Client: Which surface does my nanobody cover? The target is a polyketide cyclase from an Acidobacteriota bacterium.

Target sequence: MSVDIDAPTERVWGVMRDVERWHEWTASITSVTRVDHGPLAIGSRARVRQPKLLPAEFIVTELEENTGFTWVTLSPGVTATARHSVEPIPGGTRATLSVQFDGLAAPIVAWMTRNLNDRYLALEAAGLKKRSEALSGAS

Starting nanobody: QVQLQESGGGLVQPGGSLRLSCAASGDTSNILVRGWYRQSPGKQRELVATISRSGSTSHVYSVKGRFTISRENAKNAWYLQMNSLKPEDTGVYYCHAISFGRPESWGQGTQVTVSS

Folding the sequences together gives this model.
Amino acid sequence: MSVDIDAPTERVWGVMRDVERWHEWTASITSVTRVDHGPLAIGSRARVRQPKLLPAEFIVTELEENTGFTWVTLSPGVTATARHSVEPIPGGTRATLSVQFDGLAAPIVAWMTRNLNDRYLALEAAGLKKRSEALSGAS
Amino acid sequence: QVQLQESGGGLVQPGGSLRLSCAASGDTSNILVRGWYRQSPGKQRELVATISRSGSTSHVYSVKGRFTISRENAKNAWYLQMNSLKPEDTGVYYCHAISFGRPESWGQGTQVTVSS
Repeated sequence: MSVDIDAPTERVWGVMRDVERWHEWTASITSVTRVDHGPLAIGSRARVRQPKLLPAEFIVTELEENTGFTWVTLSPGVTATARHSVEPIPGGTRATLSVQFDGLAAPIVAWMTRNLNDRYLALEAAGLKKRSEALSGAS
Repeated sequence: QVQLQESGGGLVQPGGSLRLSCAASGDTSNILVRGWYRQSPGKQRELVATISRSGSTSHVYSVKGRFTISRENAKNAWYLQMNSLKPEDTGVYYCHAISFGRPESWGQGTQVTVSS
């Protein structure tokens, strides 16, 4: 899922990487609680709570400043990979958000939760756009 | 289940190089993310570098330009080339794997010491 945002890439990235504040701009997130301190980096771990989903612990496996990050669940049976990226475009930033399920239970989990995951990605994309555009002062 | 074994650690002078190797065995077809952690004296274990299934790599800022992760799928192995080593790189280095729907896997660790 992609969204075009009328804000500089560095601003959108700043909103995206500040994961403990996601609950402020998307209803898809109840809370994100980091177990580490300092800037988000590879190896950062966080407990994520979402409505109608079990809490999950994620670990950041990829991160490049002003480009994006990937984090992965540490759970038996199924692995969720959530990718978050930003890229400059004329007049703003394109953010791309995705989730992929892998593992023996992944087809069942993906099918059972497909509507919820699609809604949550849409809420996240829309919230990121609104938050980033408000902070940039664009008019 | 995946078993991981590191090799290639040792004592090296500042500015020197080492190449760490991780050999994976067991159910290696399901590895999603391959990585290297290190634990420096008095610090928590930290993720140093990753390589994804597609070959995309990521490195912690403190080692960018000096360390390079790579893999050799035919041997179920991945490597950490460490150049321009500094005393702060001293620690125990662990290979690490995330497999689909399974707990993460760890090697036993290999000591890297950077000292004159």

Consultant: It covers several strands and adjoining loops, where the target's hydrophobic Ile42, Ile59 and Leu74 lie among charged Arg45, Glu62, Glu64 and Asp102. Numbering is sequential along each chain, without an antibody scheme. Every structure and binding outcome here is computed rather than measured.

Client: Round one tries Ser52Leu in CDR2 and Gly101Pro in CDR3. Ser52 grazes target Glu62, and Gly101's backbone hydrogen-bonds to target Thr79. Stronger or weaker?

Consultant: Predicted to be far weaker, with no reliable binding pose. Leucine's bulk or proline's rigid backbone could be responsible.

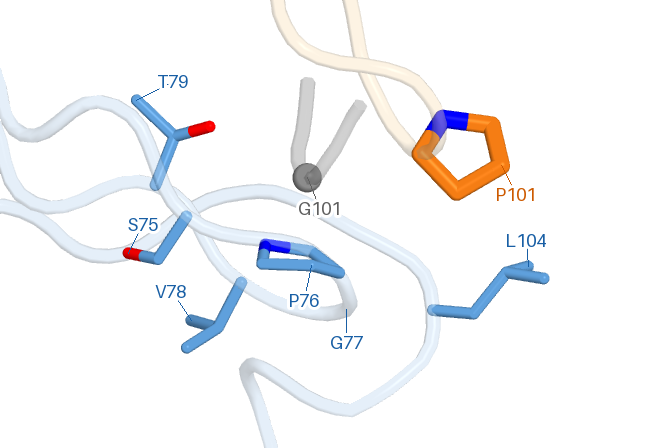
Gly101Pro near target Thr79, overlaid on the earlier pose, with old side chains gray, new ones orange and target residues blue. Dashes in these pictures mark polar contacts in a single prediction; a bond that most other predictions lack is treated as absent in the text.

Client: Next come Leu32Pro in CDR1 and Ile98Val in CDR3. Leu32 brushes target Val72, Thr79 and Thr81; Ile98 rests against target Ile59 and Leu74. Where does this variant stand?

Consultant: Behind the starting design in predicted binding. The pose shifts, Pro32 meets target Ile59, and Val98 trades target Leu74 for Arg45. The binder's Glu104 loses its salt bridge to that arginine, a plausible cost.

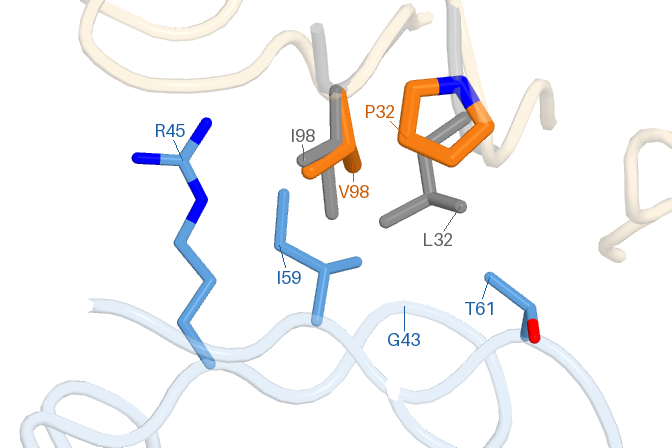
Ile98Val and Leu32Pro beside target Arg45, Ile59 and Thr61.

Client: Take Leu32Met, at that lightly touching position, with Gly101Ala, where the backbone bonds to target Thr79. Up, down or flat?

Consultant: Predicted binding goes down. The binder moves and both new residues make only glancing contact. Losing the Thr79 bond, and binder Ser56's bond to target Glu62, may explain it.

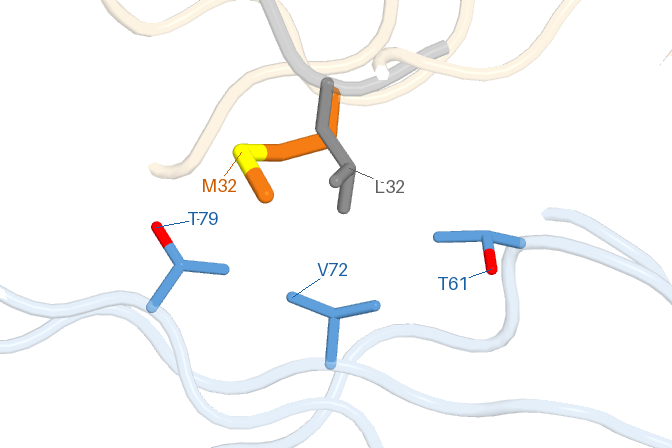
Leu32Met near target Thr61, Val72 and Thr79.

Client: How do Thr50Gln and Phe100Arg affect complex formation? Thr50 sits against target Thr61 and bonds to its backbone; Phe100 lies against target Asp102.

Consultant: It is predicted to be disfavoured. In a shifted pose, Gln50 reaches target Ile42 and Gly43, while Arg100 merely skims target Thr79. Rearranged CDR2 bonds to target Glu62 apparently fail to compensate.

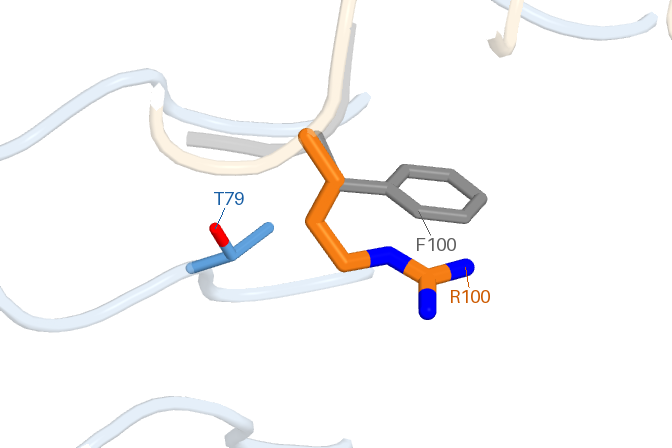
Phe100Arg near target Thr79.

Client: Ser58 touches target Glu62 and bonds to target Leu63's backbone; Ile98 contacts target Ile59 and Leu74. With Ser58Asp and Ile98Leu, do we lose affinity?

Consultant: Yes, predicted affinity falls sharply, and no dependable pose emerges. Aspartate might be repelled by target Glu62 and Glu64, though the pair doesn't isolate that.

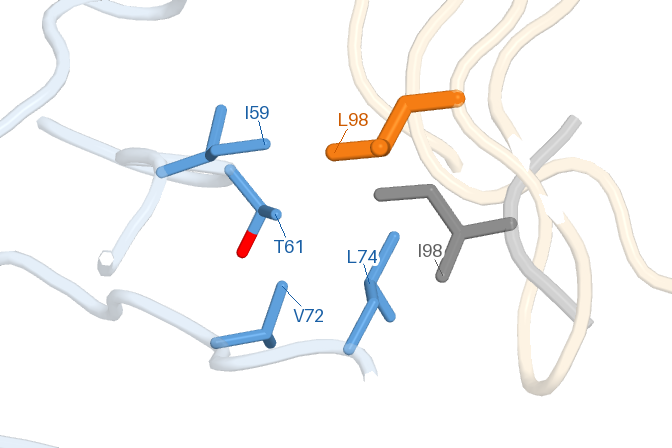
Ile98Leu with target Ile59, Val72 and Leu74.

Client: True or false: Ile98Leu with Phe100Lys strengthens binding. The old residues touch target Ile59 and Leu74, and target Asp102, respectively.

Consultant: True, predicted binding improves, making this the current lead. Both positions keep their partners, and lysine's positive charge plausibly suits the aspartate. The pose shifts: binder Leu32 settles against target Thr61 and Val72, and Ser52 replaces Ser56 in bonding to target Glu62. Leucine's presence here points suspicion at Asp58 in the previous round.

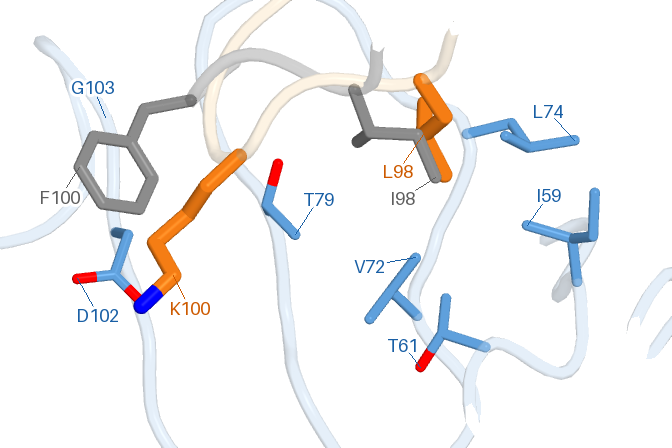
Ile98Leu and Phe100Lys with target Ile59, Leu74 and Asp102.

Client: From that lead, try Leu32Ile and Ser58Tyr. Leu32 contacts target Thr61 and Val72; Ser58 now only brushes target Ala41 and Ile42. Stronger or weaker?

Consultant: Weaker, by prediction. Ile32 keeps both partners, Tyr58 leans on target Ala41, and binder Val33 gains packing, so the contacts don't explain the decline.

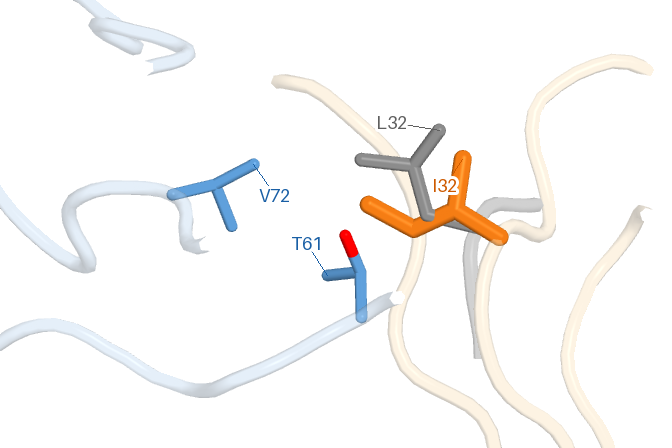
Leu32Ile against target Thr61 and Val72.

Client: Where do Thr50Met and Ser54Thr place us? Thr50 now touches target Ile42 and bonds to its backbone; Ser54 hydrogen-bonds to target Glu62.

Consultant: Ahead in predicted binding, so both replacements join the current lead. Met50 spans target Ile42, Gly43 and Ile59, Thr54 still bonds to target Glu62, and binder Ser58 picks up the Ile42 backbone bond. A long, flexible hydrophobic side chain probably suits that patch, although the credit is shared.

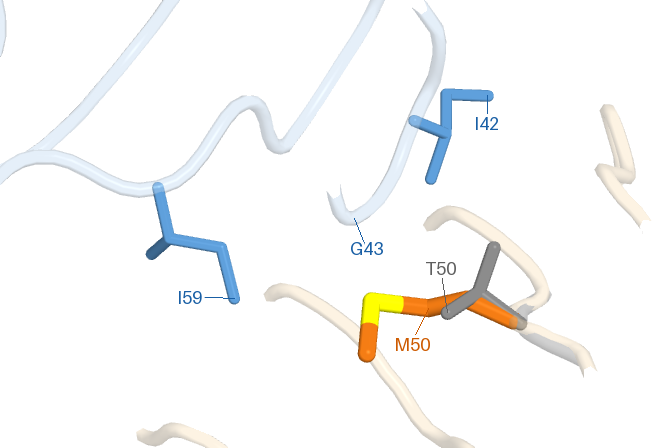
Thr50Met against target Ile42, Gly43 and Ile59.

Client: Ser52Thr and Thr54Gly replace residues that both hydrogen-bond to target Glu62. Up, down or flat?

Consultant: Far down, the prediction says. Thr52 contacts target Ile42 instead, and Gly54 has no steady partner. Losing both bonds to the glutamate is the likely cost.

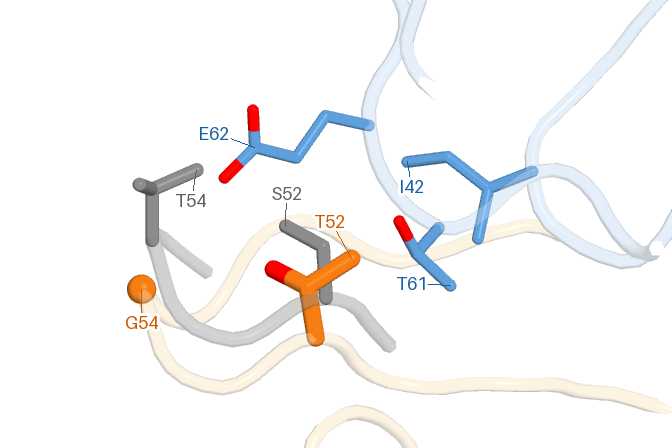
Ser52Thr and Thr54Gly near target Ile42 and Glu62.

Client: What about Arg53Asn and Thr57Ile? Arg53 hardly meets target Glu62, and Thr57 just skims target Ile42.

Consultant: Complex formation is predicted to be essentially unaffected, so the current lead stays. Both contacts remain marginal, suggesting these side chains contribute little.

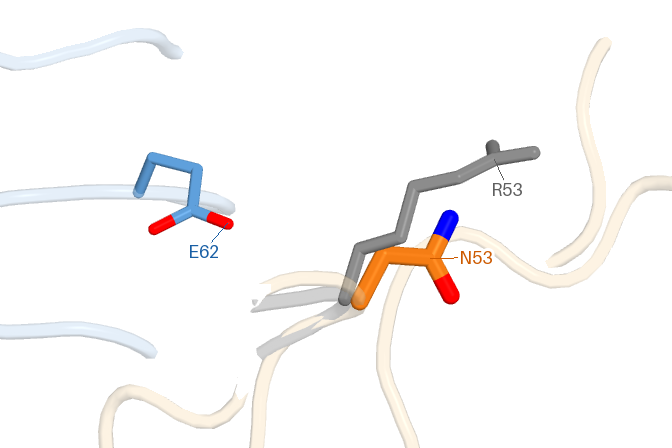
Arg53Asn near target Glu62.

Client: Thr54 bonds to target Glu62, and Ser56 grazes target Ile42. Do Thr54Ser and Ser56Glu cost affinity?

Consultant: No, predicted affinity is kept, and the current lead is unchanged. Ser54 preserves the bonding. Glu56 packs against target Ile42 but approaches the like-charged target Glu64, effects that may cancel.

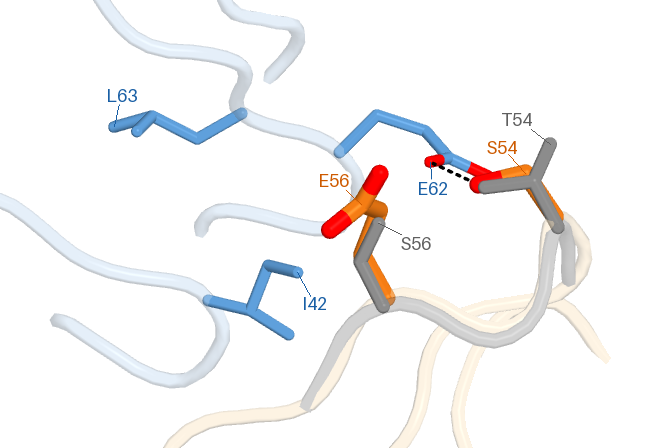
Thr54Ser and Ser56Glu near target Ile42 and Glu62.

Client: True or false: Ser52Pro with His96Phe strengthens binding. Ser52 bonds to target Glu62; His96 lightly touches target Arg45 and Ile59.

Consultant: False; predicted binding is far weaker, without a trustworthy pose. Proline removes the bonding hydroxyl and may distort CDR2, but phenylalanine could also contribute.

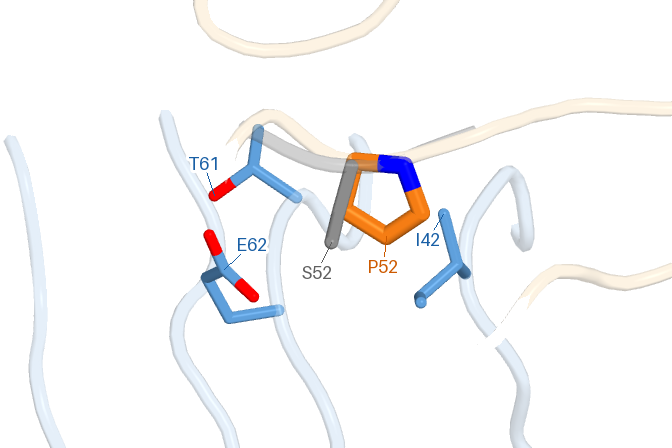
Ser52Pro, overlaid on the earlier pose, near target Ile42, Thr61 and Glu62.

Client: Now Ser56Arg and Ser58Asn. Ser56 brushes target Ile42, while Ser58 contacts it and bonds to its backbone. Stronger or weaker?

Consultant: Predicted stronger, and this becomes the current lead. Arg56 forms a salt bridge with target Glu64. Asn58 retains the backbone bond and adds contact with target Ala41. Complementary charge and broader packing may both help.

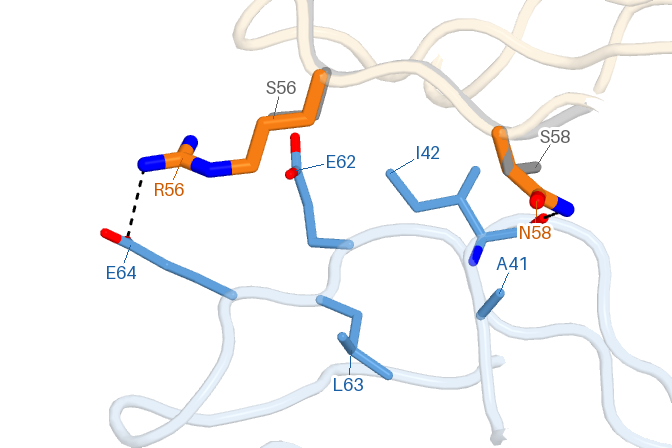
Ser56Arg and Ser58Asn with target Ala41, Ile42 and Glu64.

Client: Where does His96Leu with Leu98Met stand? His96 skims target Arg45 and Ile59; Leu98 rests on target Leu74.

Consultant: Far behind the current lead in predicted binding. Leu96 only grazes target Arg45, while Met98 reaches target Ile59 and Leu74. Elsewhere, binder Leu32 leaves target Thr61 and CDR2 loses some contact with target Glu62, so the replacements may disturb how the binder sits.

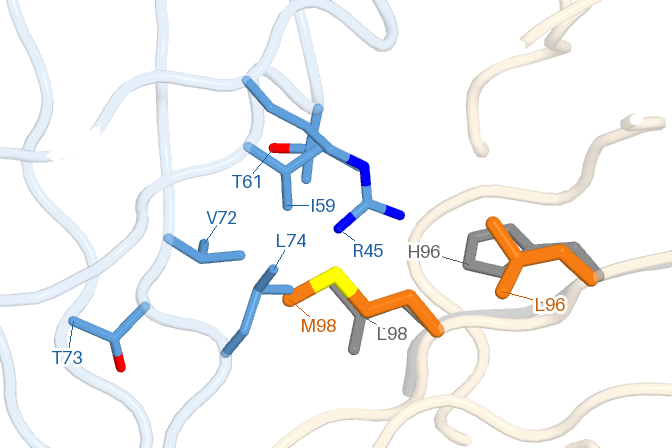
Leu98Met and His96Leu near target Arg45, Ile59 and Leu74.

Client: Arg56Gly and Leu98Pro replace the partners of target Glu64 and Leu74, respectively. Up, down or flat?

Consultant: Predicted binding drops steeply. Both new residues scarcely reach the target, and binder Lys100 leaves target Asp102. New CDR3 hydrogen bonds apparently cannot offset the lost salt bridge and packing.

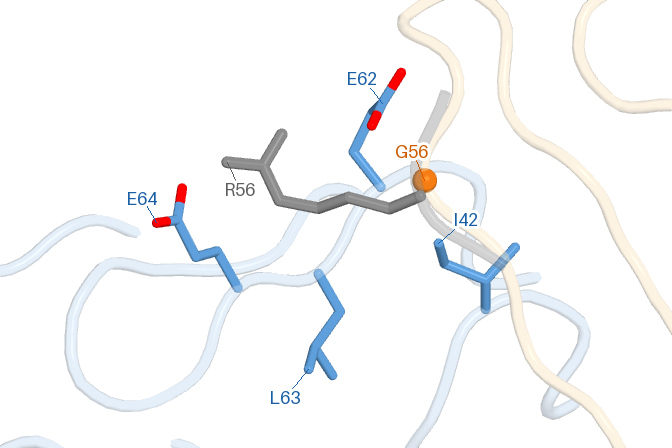
Arg56Gly near target Ile42, Glu62 and Glu64.

Client: How do Arg56Ser and Asn58Gly affect complex formation? Arg56 pairs with target Glu64; Asn58 contacts target Ala41 and Ile42, bonding to the latter's backbone.

Consultant: It is predicted to be strongly disfavoured. Only faint contacts remain at both positions, probably because these residues are too short to supply the salt bridge and hydrogen bond.

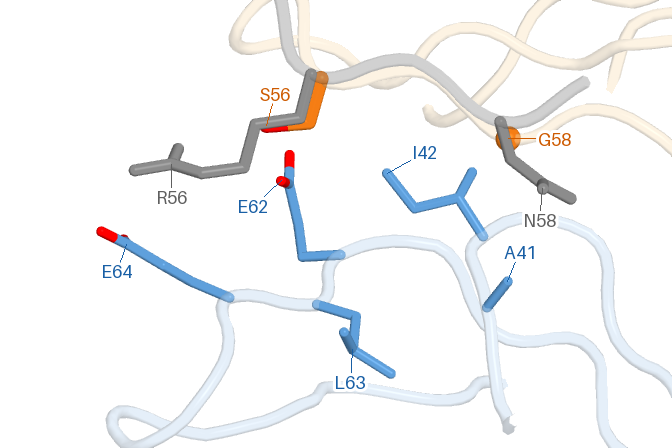
Arg56Ser and Asn58Gly near target Ala41, Ile42 and Glu64.

Client: Which design is best overall?

Consultant: The one carrying Thr50Met, Ser54Thr, Ser56Arg, Ser58Asn, Ile98Leu and Phe100Lys. It is predicted to bind far better than the start, with a confidently modelled interface.

Final sequence: QVQLQESGGGLVQPGGSLRLSCAASGDTSNILVRGWYRQSPGKQRELVAMISRTGRTNHVYSVKGRFTISRENAKNAWYLQMNSLKPEDTGVYYCHALSKGRPESWGQGTQVTVSS

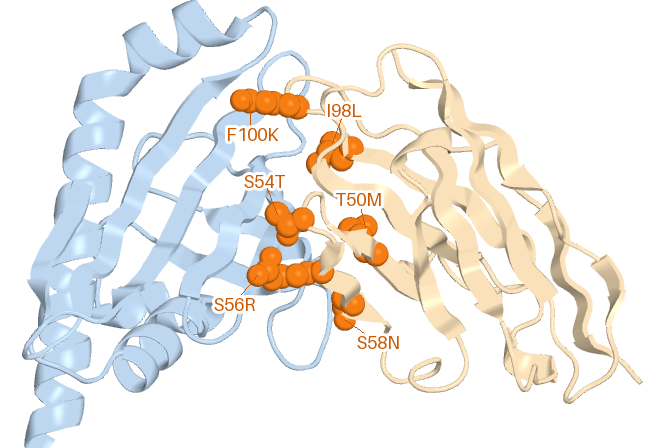
The whole final complex, with the target pale blue, the binder pale orange and changed side chains as orange spheres.

Client: So what does this target want from a binder?

Consultant: The predictions favour hydrophobic packing flanked by matched charges. Binder Met50 covers target Ile42, Gly43 and Ile59, Leu98 meets target Leu74, and Leu32 and Val33 rest on target Thr61. Small hydroxyl side chains at binder positions 52 and 54 bond to target Glu62, while Asn58 bonds to target Ile42's backbone. Binder Arg56, Lys100 and Glu104 form salt bridges with target Glu64, Asp102 and Arg45, respectively, although Lys100 also lies near the like-charged target Arg83.

The predictions argue against proline in these loops, glycine at binder positions 54, 56 or 58, aspartate at 58, and replacing binder Ser52, His96 or Gly101. Because replacements come in pairs, those warnings about individual positions remain inferences.